The target is a DUF732 domain-containing protein from Nocardioides, possibly just one domain of it.

Target sequence: MVRSYVAALALLALVTGCSGDEEEPAPAAPTTSASAADPSAIRSGLVALWVGDDDSPEDVETGTCFADALVDATTPDELVEVGILDASYEVVPELTDLTPEGAGLWVDAQFGCSDLVSESGRAQVAATKGKVDRESYETCLRAVVSEEQLREVAESSLLGDLSGDAVVAFSAAQLDCVQQALPRD

Starting minibinder: NEKEDIIKKLFKQMIKIMKQVFKDDEDEEIAEEFDEDGEFDEELYLKLLLYFFSSFLPYHLKIKKLNQ

Modelled complex:
């Protein structure tokens, strides 16, 4: 009761965070009721989901860009609806309930932060123990796949459809480019 | 059925690449595990697919594959 007055100012905790005395008018139980979302925690969880077991500086950097882009483009409730957050507003450990809409949001953020052909080139150098000529591979891949195909592959992969036409067609193009970029004996 | 033929062709291509990658290495035994004339093996196909997709695919896809 005594807080319907200036006490709310004292609870502002501005410069007086130490001098405030009552919190009665601070009914702002903001991030409570388990419905409260913490943007910093959501960003951290998204980076962790992005990098997984490989927390190289490059993956952390792109993951940070991704997390910022996704959080800025959405609301926490949208992220719950599409299966990126659980009911406690925590980032899921895996995307088992991701919806097609969620895959689109993910891919939009991903494409703003990373070049999938360049990342594919890095992956193929690693997968072939450095034997793939990265420049040749990336040049080949850029010539045969469109951005639309890359988006469709990324979305299908996120939804777990590894046997679908998009993934199969991309994999075929990818491996043709790998084979062309390997040294001749 | 046409898709099945494409997947089998893709599987053979992945096997061929793996043998080429490992043929001149100290890991020659690994190359011998890959049989170009072998029958289609769906479990191996998915492992090879993920191997070549590894940095392109986010971590969560690797987990989802394990759940299939």

All structures and binding outcomes here come from computational prediction, and none has been measured.

L10E in the binder is expected to leave affinity for the target intact. Leu10, in the binder's first helix, rests against the target's Ser171, Ala172 and Leu175. Glutamate keeps that packing and adds hydrogen bonds to Ser171 and the Ala172 backbone, which may offset the cost of placing a charge there. The starting design remains the incumbent, the best so far.

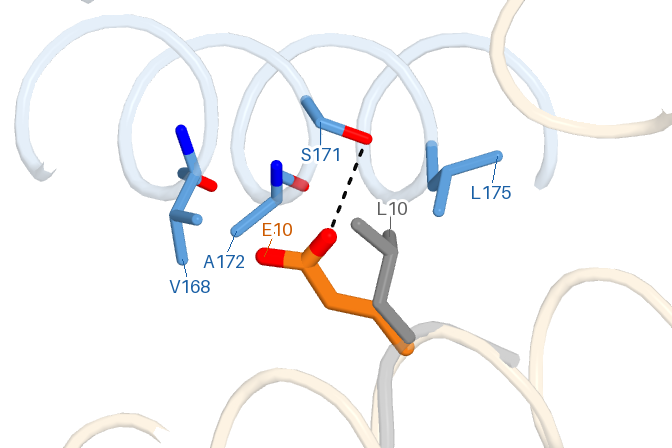
L10E beside the target's Val168, Ser171, Ala172 and Leu175, with the old side chain gray, the new one orange and target residues blue. Dashes in these pictures mark polar contacts in a single prediction; the text goes by what most predictions agree on, which may be fewer bonds.

As far as predicted binding goes, L10Y is detrimental. Tyrosine still touches the target's Ala172 and Leu175, but trades Ser171 for Val168. Since glutamate fits here, the trouble is probably the bulky, rigid ring rather than polarity. Leu10 stays.

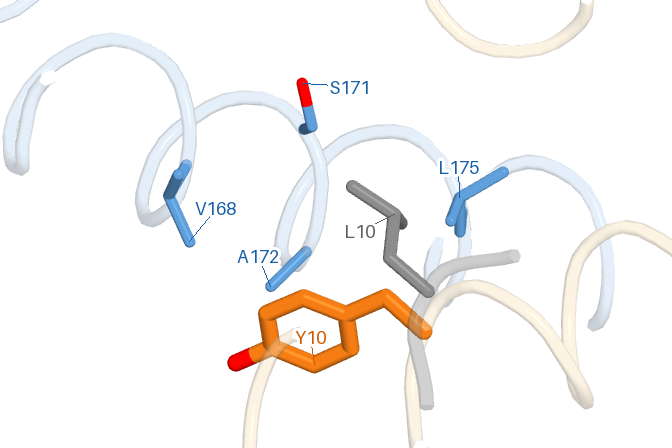
L10Y with the target's Val168, Ser171, Ala172 and Leu175.

The computed effect of L61K, judged against the incumbent, is neutral. Leu61, in the binder's C-terminal loop, leans on the target's Ser157, while lysine finds no lasting partner. A leucine against a small polar residue apparently contributes little. The replacement is not kept.

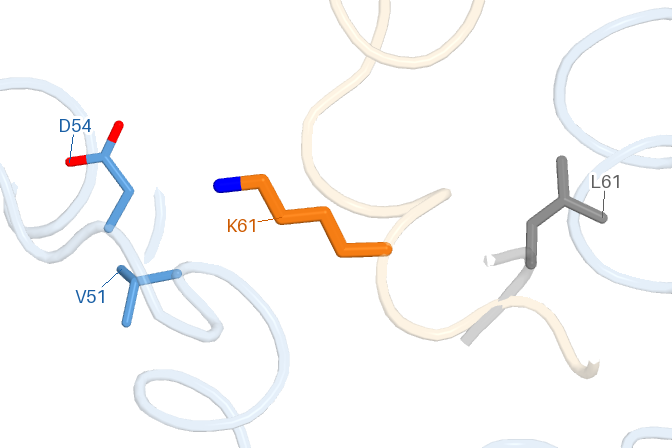
L61K near the target's Val51 and Asp54, with the old binder laid onto the new pose.

D25E and K64S together are expected to preserve affinity. Both are in binder loops. Asp25 forms a salt bridge with the target's Lys131 that the longer glutamate does not maintain. Lys64 only grazes the target around Glu94 and Leu158, and serine makes no stable contact. These interactions look dispensable, perhaps because water competes for them, and the incumbent stands.

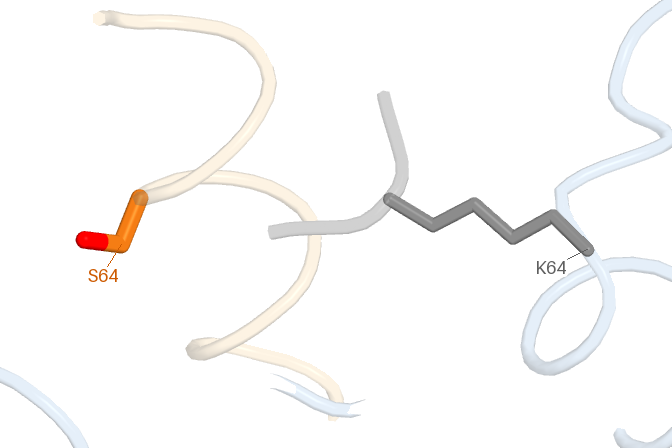
K64S, with the old binder laid onto the new pose and no target residue close enough to draw.

For modelled binding, F56M is neutral. Phe56, in the binder's third helix, sits against a hydrophobic patch formed by the target's Leu116, Val153 and Phe170. Methionine keeps Leu116 and Phe170 but loses Val153, while the binder's His60 picks up the target's Leu49. The patch seems to accept a nonpolar side chain without a ring, though Phe56 stays.

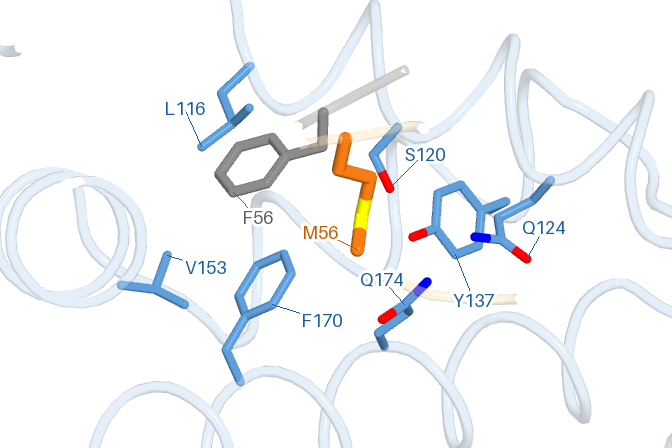
F56M among the target's Leu116, Ser120, Gln124, Tyr137, Val153, Phe170 and Gln174.

The predicted effect of M14V is a reduction in binding. Both residues reach the target's Leu175 from the first helix, so the contacts explain little, although the binder's Leu10 does lose the target's Ser171. Valine is shorter, β-branched and less suited to a helix, so it may seat this segment less well. Met14 is retained.

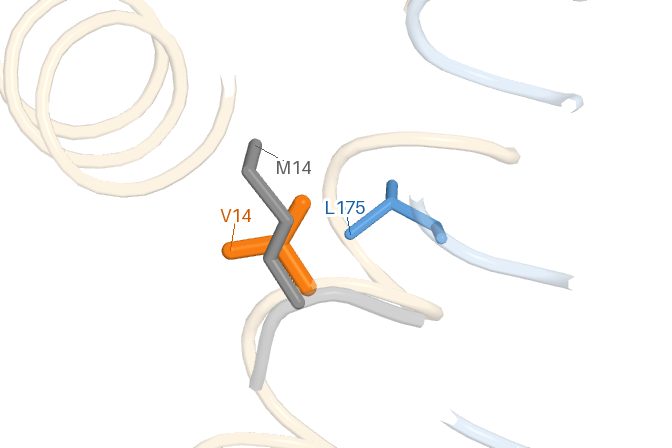
M14V beside the target's Leu175.

L61E is expected to leave affinity about where it is. Like lysine, glutamate gives up the contact with the target's Ser157 and settles on nothing else, and this time the binder shifts on the target. With either charge tolerated, position 61 looks unimportant to the interface. The incumbent is unchanged.

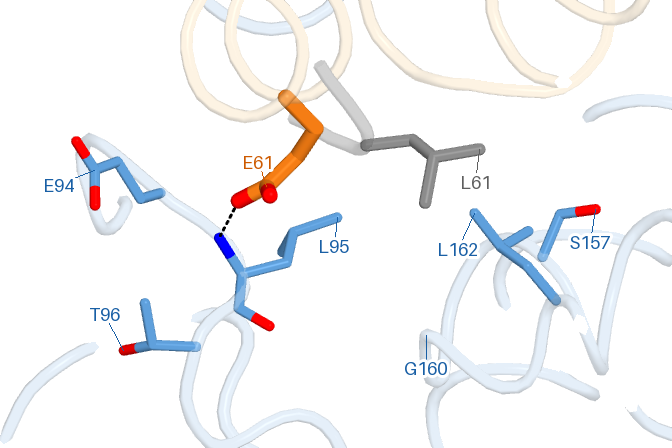
L61E with the target's Glu94, Leu95, Thr96, Ser157, Gly160 and Leu162.

As far as computed binding goes, I7T is neutral. Ile7 in the first helix touches the target's Val168, which the smaller, more polar threonine no longer holds. Elsewhere the binder's Phe53 gains the target's Ser157 and Leu162, and its His60 gains the target's Leu49, possibly making up the loss. Ile7 stays.

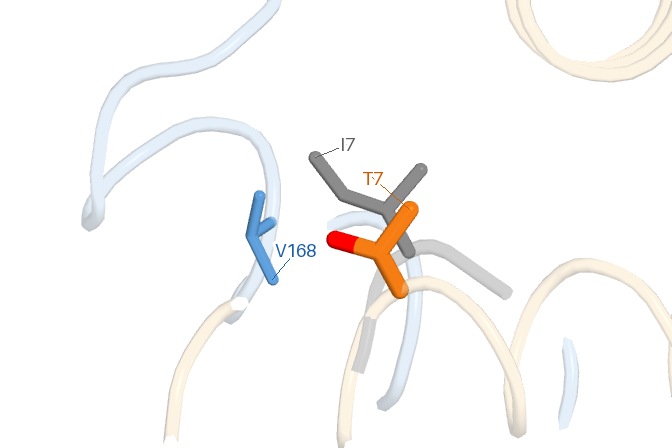
I7T beside the target's Val168.

Against the incumbent, F52V has a neutral effect on predicted binding. Phe52, in the third helix, lies against the target's Leu175 and hydrogen-bonds through its backbone to the target's Gln124. Valine keeps the bond, which needs no particular side chain, but loses Leu175. The binder shifts: its Phe53 leaves the target's Val167 and takes over Leu175, and its Tyr51 lets go of the target's Ala127. This looks like compensation by rearrangement, and it is not carried forward.

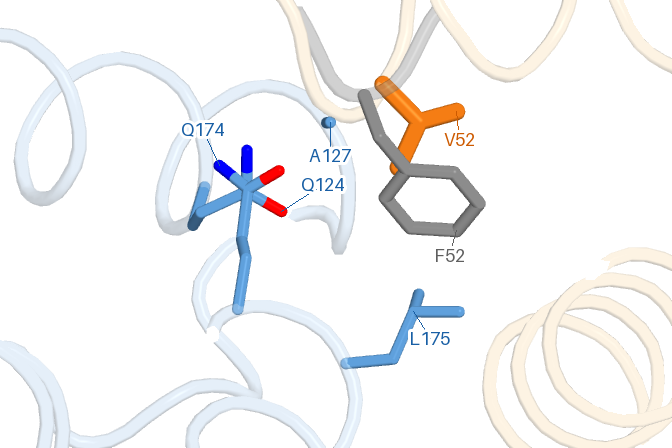
F52V with the target's Gln124, Ala127, Gln174 and Leu175.

L10A and I17R together are expected to lower affinity sharply. In the incumbent, both first-helix residues cover the target's Leu175, with Leu10 also on Ser171 and Ala172, and Ile17 on Val178. The new design cannot be placed reliably on the target, so there are no new contacts to read. Shrinking one hydrophobic residue and putting a charge on the other plausibly undoes this face, but the blame cannot be divided. Both are discarded.

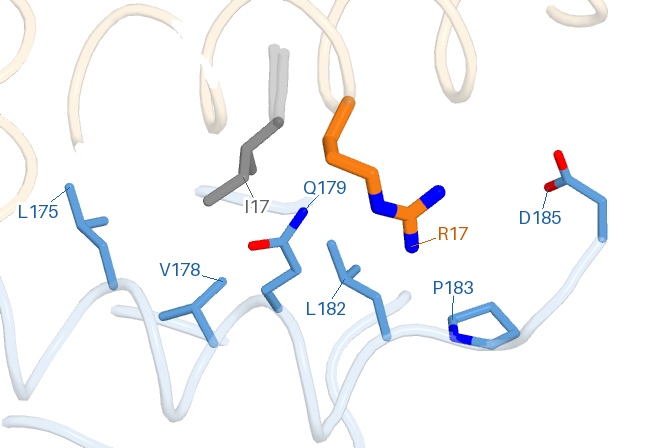
I17R, laid onto the earlier design's pose, with the target's Leu175, Val178, Gln179, Leu182, Pro183 and Asp185.

For predicted binding, the pair F56I and Y59I is neutral. Like methionine, isoleucine at 56 holds the target's Leu116 and Phe170 but misses Val153. In the following binder loop, tyrosine and isoleucine at 59 both merely brush the target's Trp50. The hydrophobic patch again seems flexible about shape, and the incumbent stands.

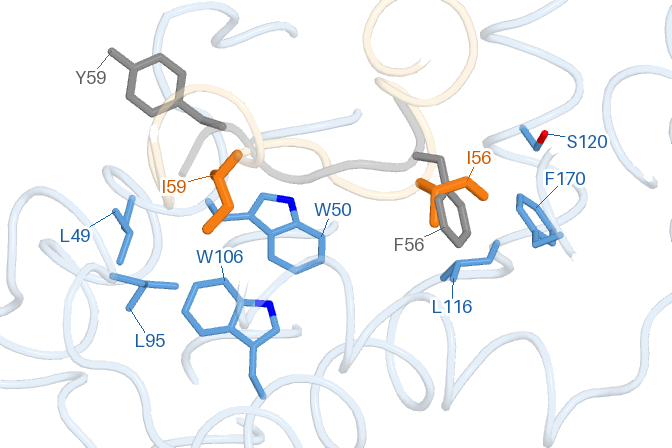
F56I and Y59I with the target's Leu49, Trp50, Leu95, Trp106, Leu116, Ser120 and Phe170.

The modelled effect of I63A on binding is neutral. Neither residue at this loop position stays in touch with the target, so trimming it removes little. The binder's Pro58 gains the target's Trp106 and Leu158, and its His60 gains the target's Leu49, with no net advantage. Ile63 is retained.

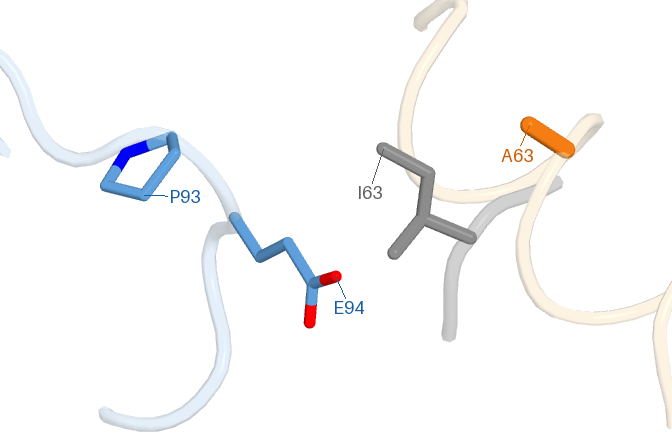
I63A near the target's Pro93 and Glu94.

F53M is expected to raise affinity for the target. Methionine meets the same target residues as the third-helix phenylalanine, Val167 and Phe170, so the visible differences lie nearby. The binder's Leu49 now reaches the target's Leu162 and Val167, and its Ser55 moves from the target's Ala123 to Glu119. A slimmer, flexible side chain may let the helix settle better while still covering the hydrophobic site. This design becomes the incumbent.

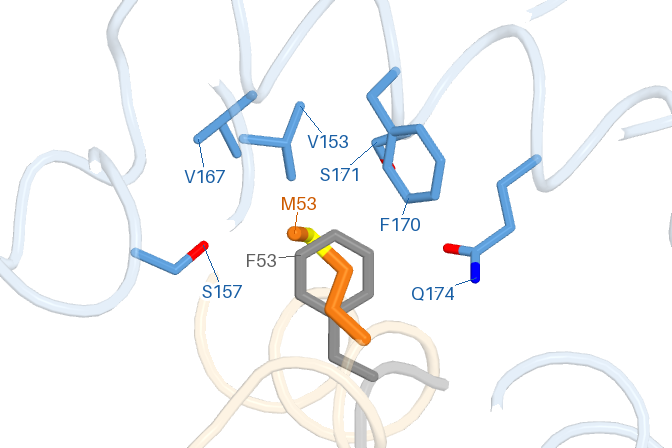
F53M among the target's Val153, Ser157, Val167, Phe170, Ser171 and Gln174.

As far as predicted binding goes, adding L57D is neutral. In the new incumbent, Leu57 lies just past the third helix against the target's Ser157, a contact aspartate drops. The binder's Ser55 gains the target's Ser120, while its Pro58, Tyr59 and His60 lose the target's Leu158, Asp53 and Glu94, respectively. These loop contacts appear to be worth little. The F53M design stays.

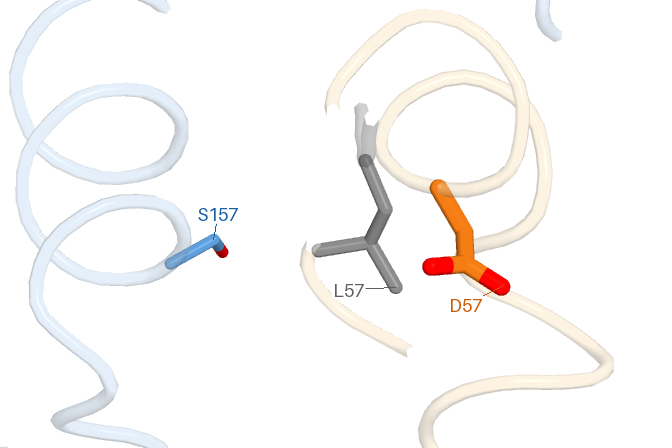
L57D beside the target's Ser157.

The computed effect of S55A with Y59E, judged against the incumbent, is an improvement. Ser55 in the third helix touches the target's Glu119, and alanine touches Ser120 as well. Tyr59 now lies along the target's Val51, Gly52 and Asp53, hydrogen-bonding to the last, whereas glutamate keeps only Val51 and Gly52. The binder's Ile17 also gains the target's Leu182. Alanine favors helices and may fit more snugly, but neither replacement is tested alone, so the credit belongs to the pair. Both join F53M in the incumbent.

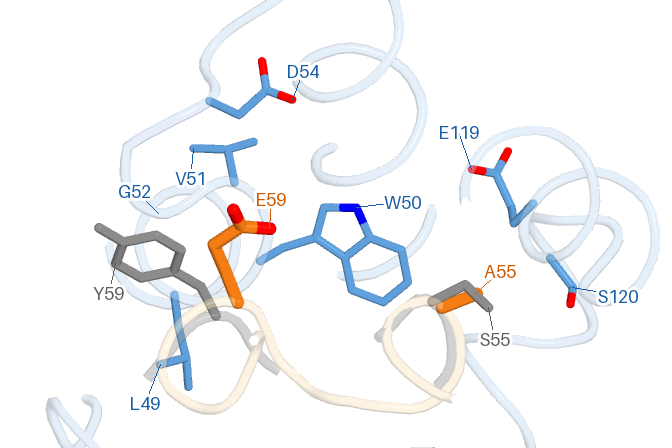
S55A and Y59E with the target's Leu49, Trp50, Val51, Gly52, Asp54, Glu119 and Ser120.

L10M and F56L together are expected to leave affinity intact. In this incumbent, Leu10 touches the target's Ser171 and Ala172, and methionine extends that to Leu175. Phe56 spans the target's Leu116, Leu150, Val153, Ala154 and Phe170, of which leucine misses Leu150 and Ala154. A gain and a loss may cancel, or both may be minor. Neither is kept.

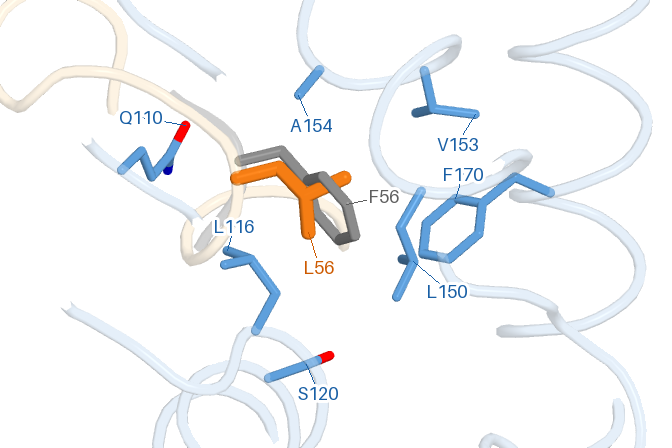
F56L among the target's Gln110, Leu116, Ser120, Leu150, Val153, Ala154 and Phe170.

The best design overall carries F53M, S55A and Y59E. It is predicted to bind far better than the starting design, with a confidently modelled interface.

Final sequence: NEKEDIIKKLFKQMIKIMKQVFKDDEDEEIAEEFDEDGEFDEELYLKLLLYFMSAFLPEHLKIKKLNQ

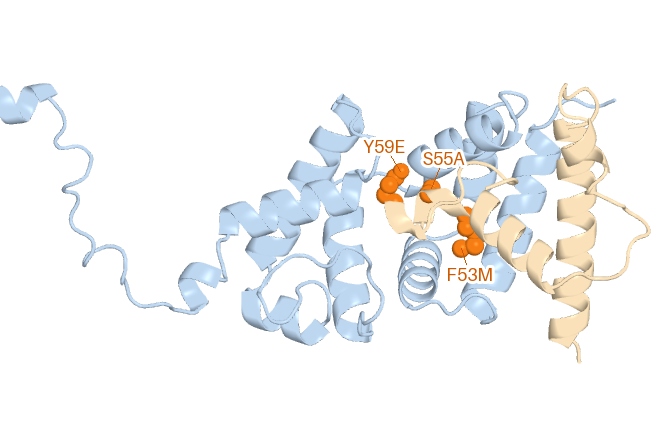
The final complex, with the target pale blue, the binder pale orange and side chains that differ from the start as orange spheres.

The predictions favor a binder that covers the target's hydrophobic surface with two helices. On the first, Leu10, Met14 and Ile17 follow the target from Ser171 through Leu175 to Leu182. Keep a medium-sized or flexible side chain at 10, methionine rather than valine at 14, and, as the safer choice, a hydrophobic residue at 17. Avoid tyrosine at 10 and the combination of L10A with I17R.

On the third helix, the predictions favor methionine over phenylalanine at 53, against the target's Val167 and Phe170. Position 56 suits a sizeable nonpolar residue facing the target's Leu116 and Phe170, with no need for a ring. Alanine at 55 is favored together with glutamate at 59.

Polar contacts accompany this core, including the binder's Lys3 with the target's Asp165 and its Gln13 with the target's Asp176 and Gln179, but their contribution is untested. Binder loop positions 25, 57, 61, 63 and 64 tolerate the replacements tried, with no predicted gain in binding.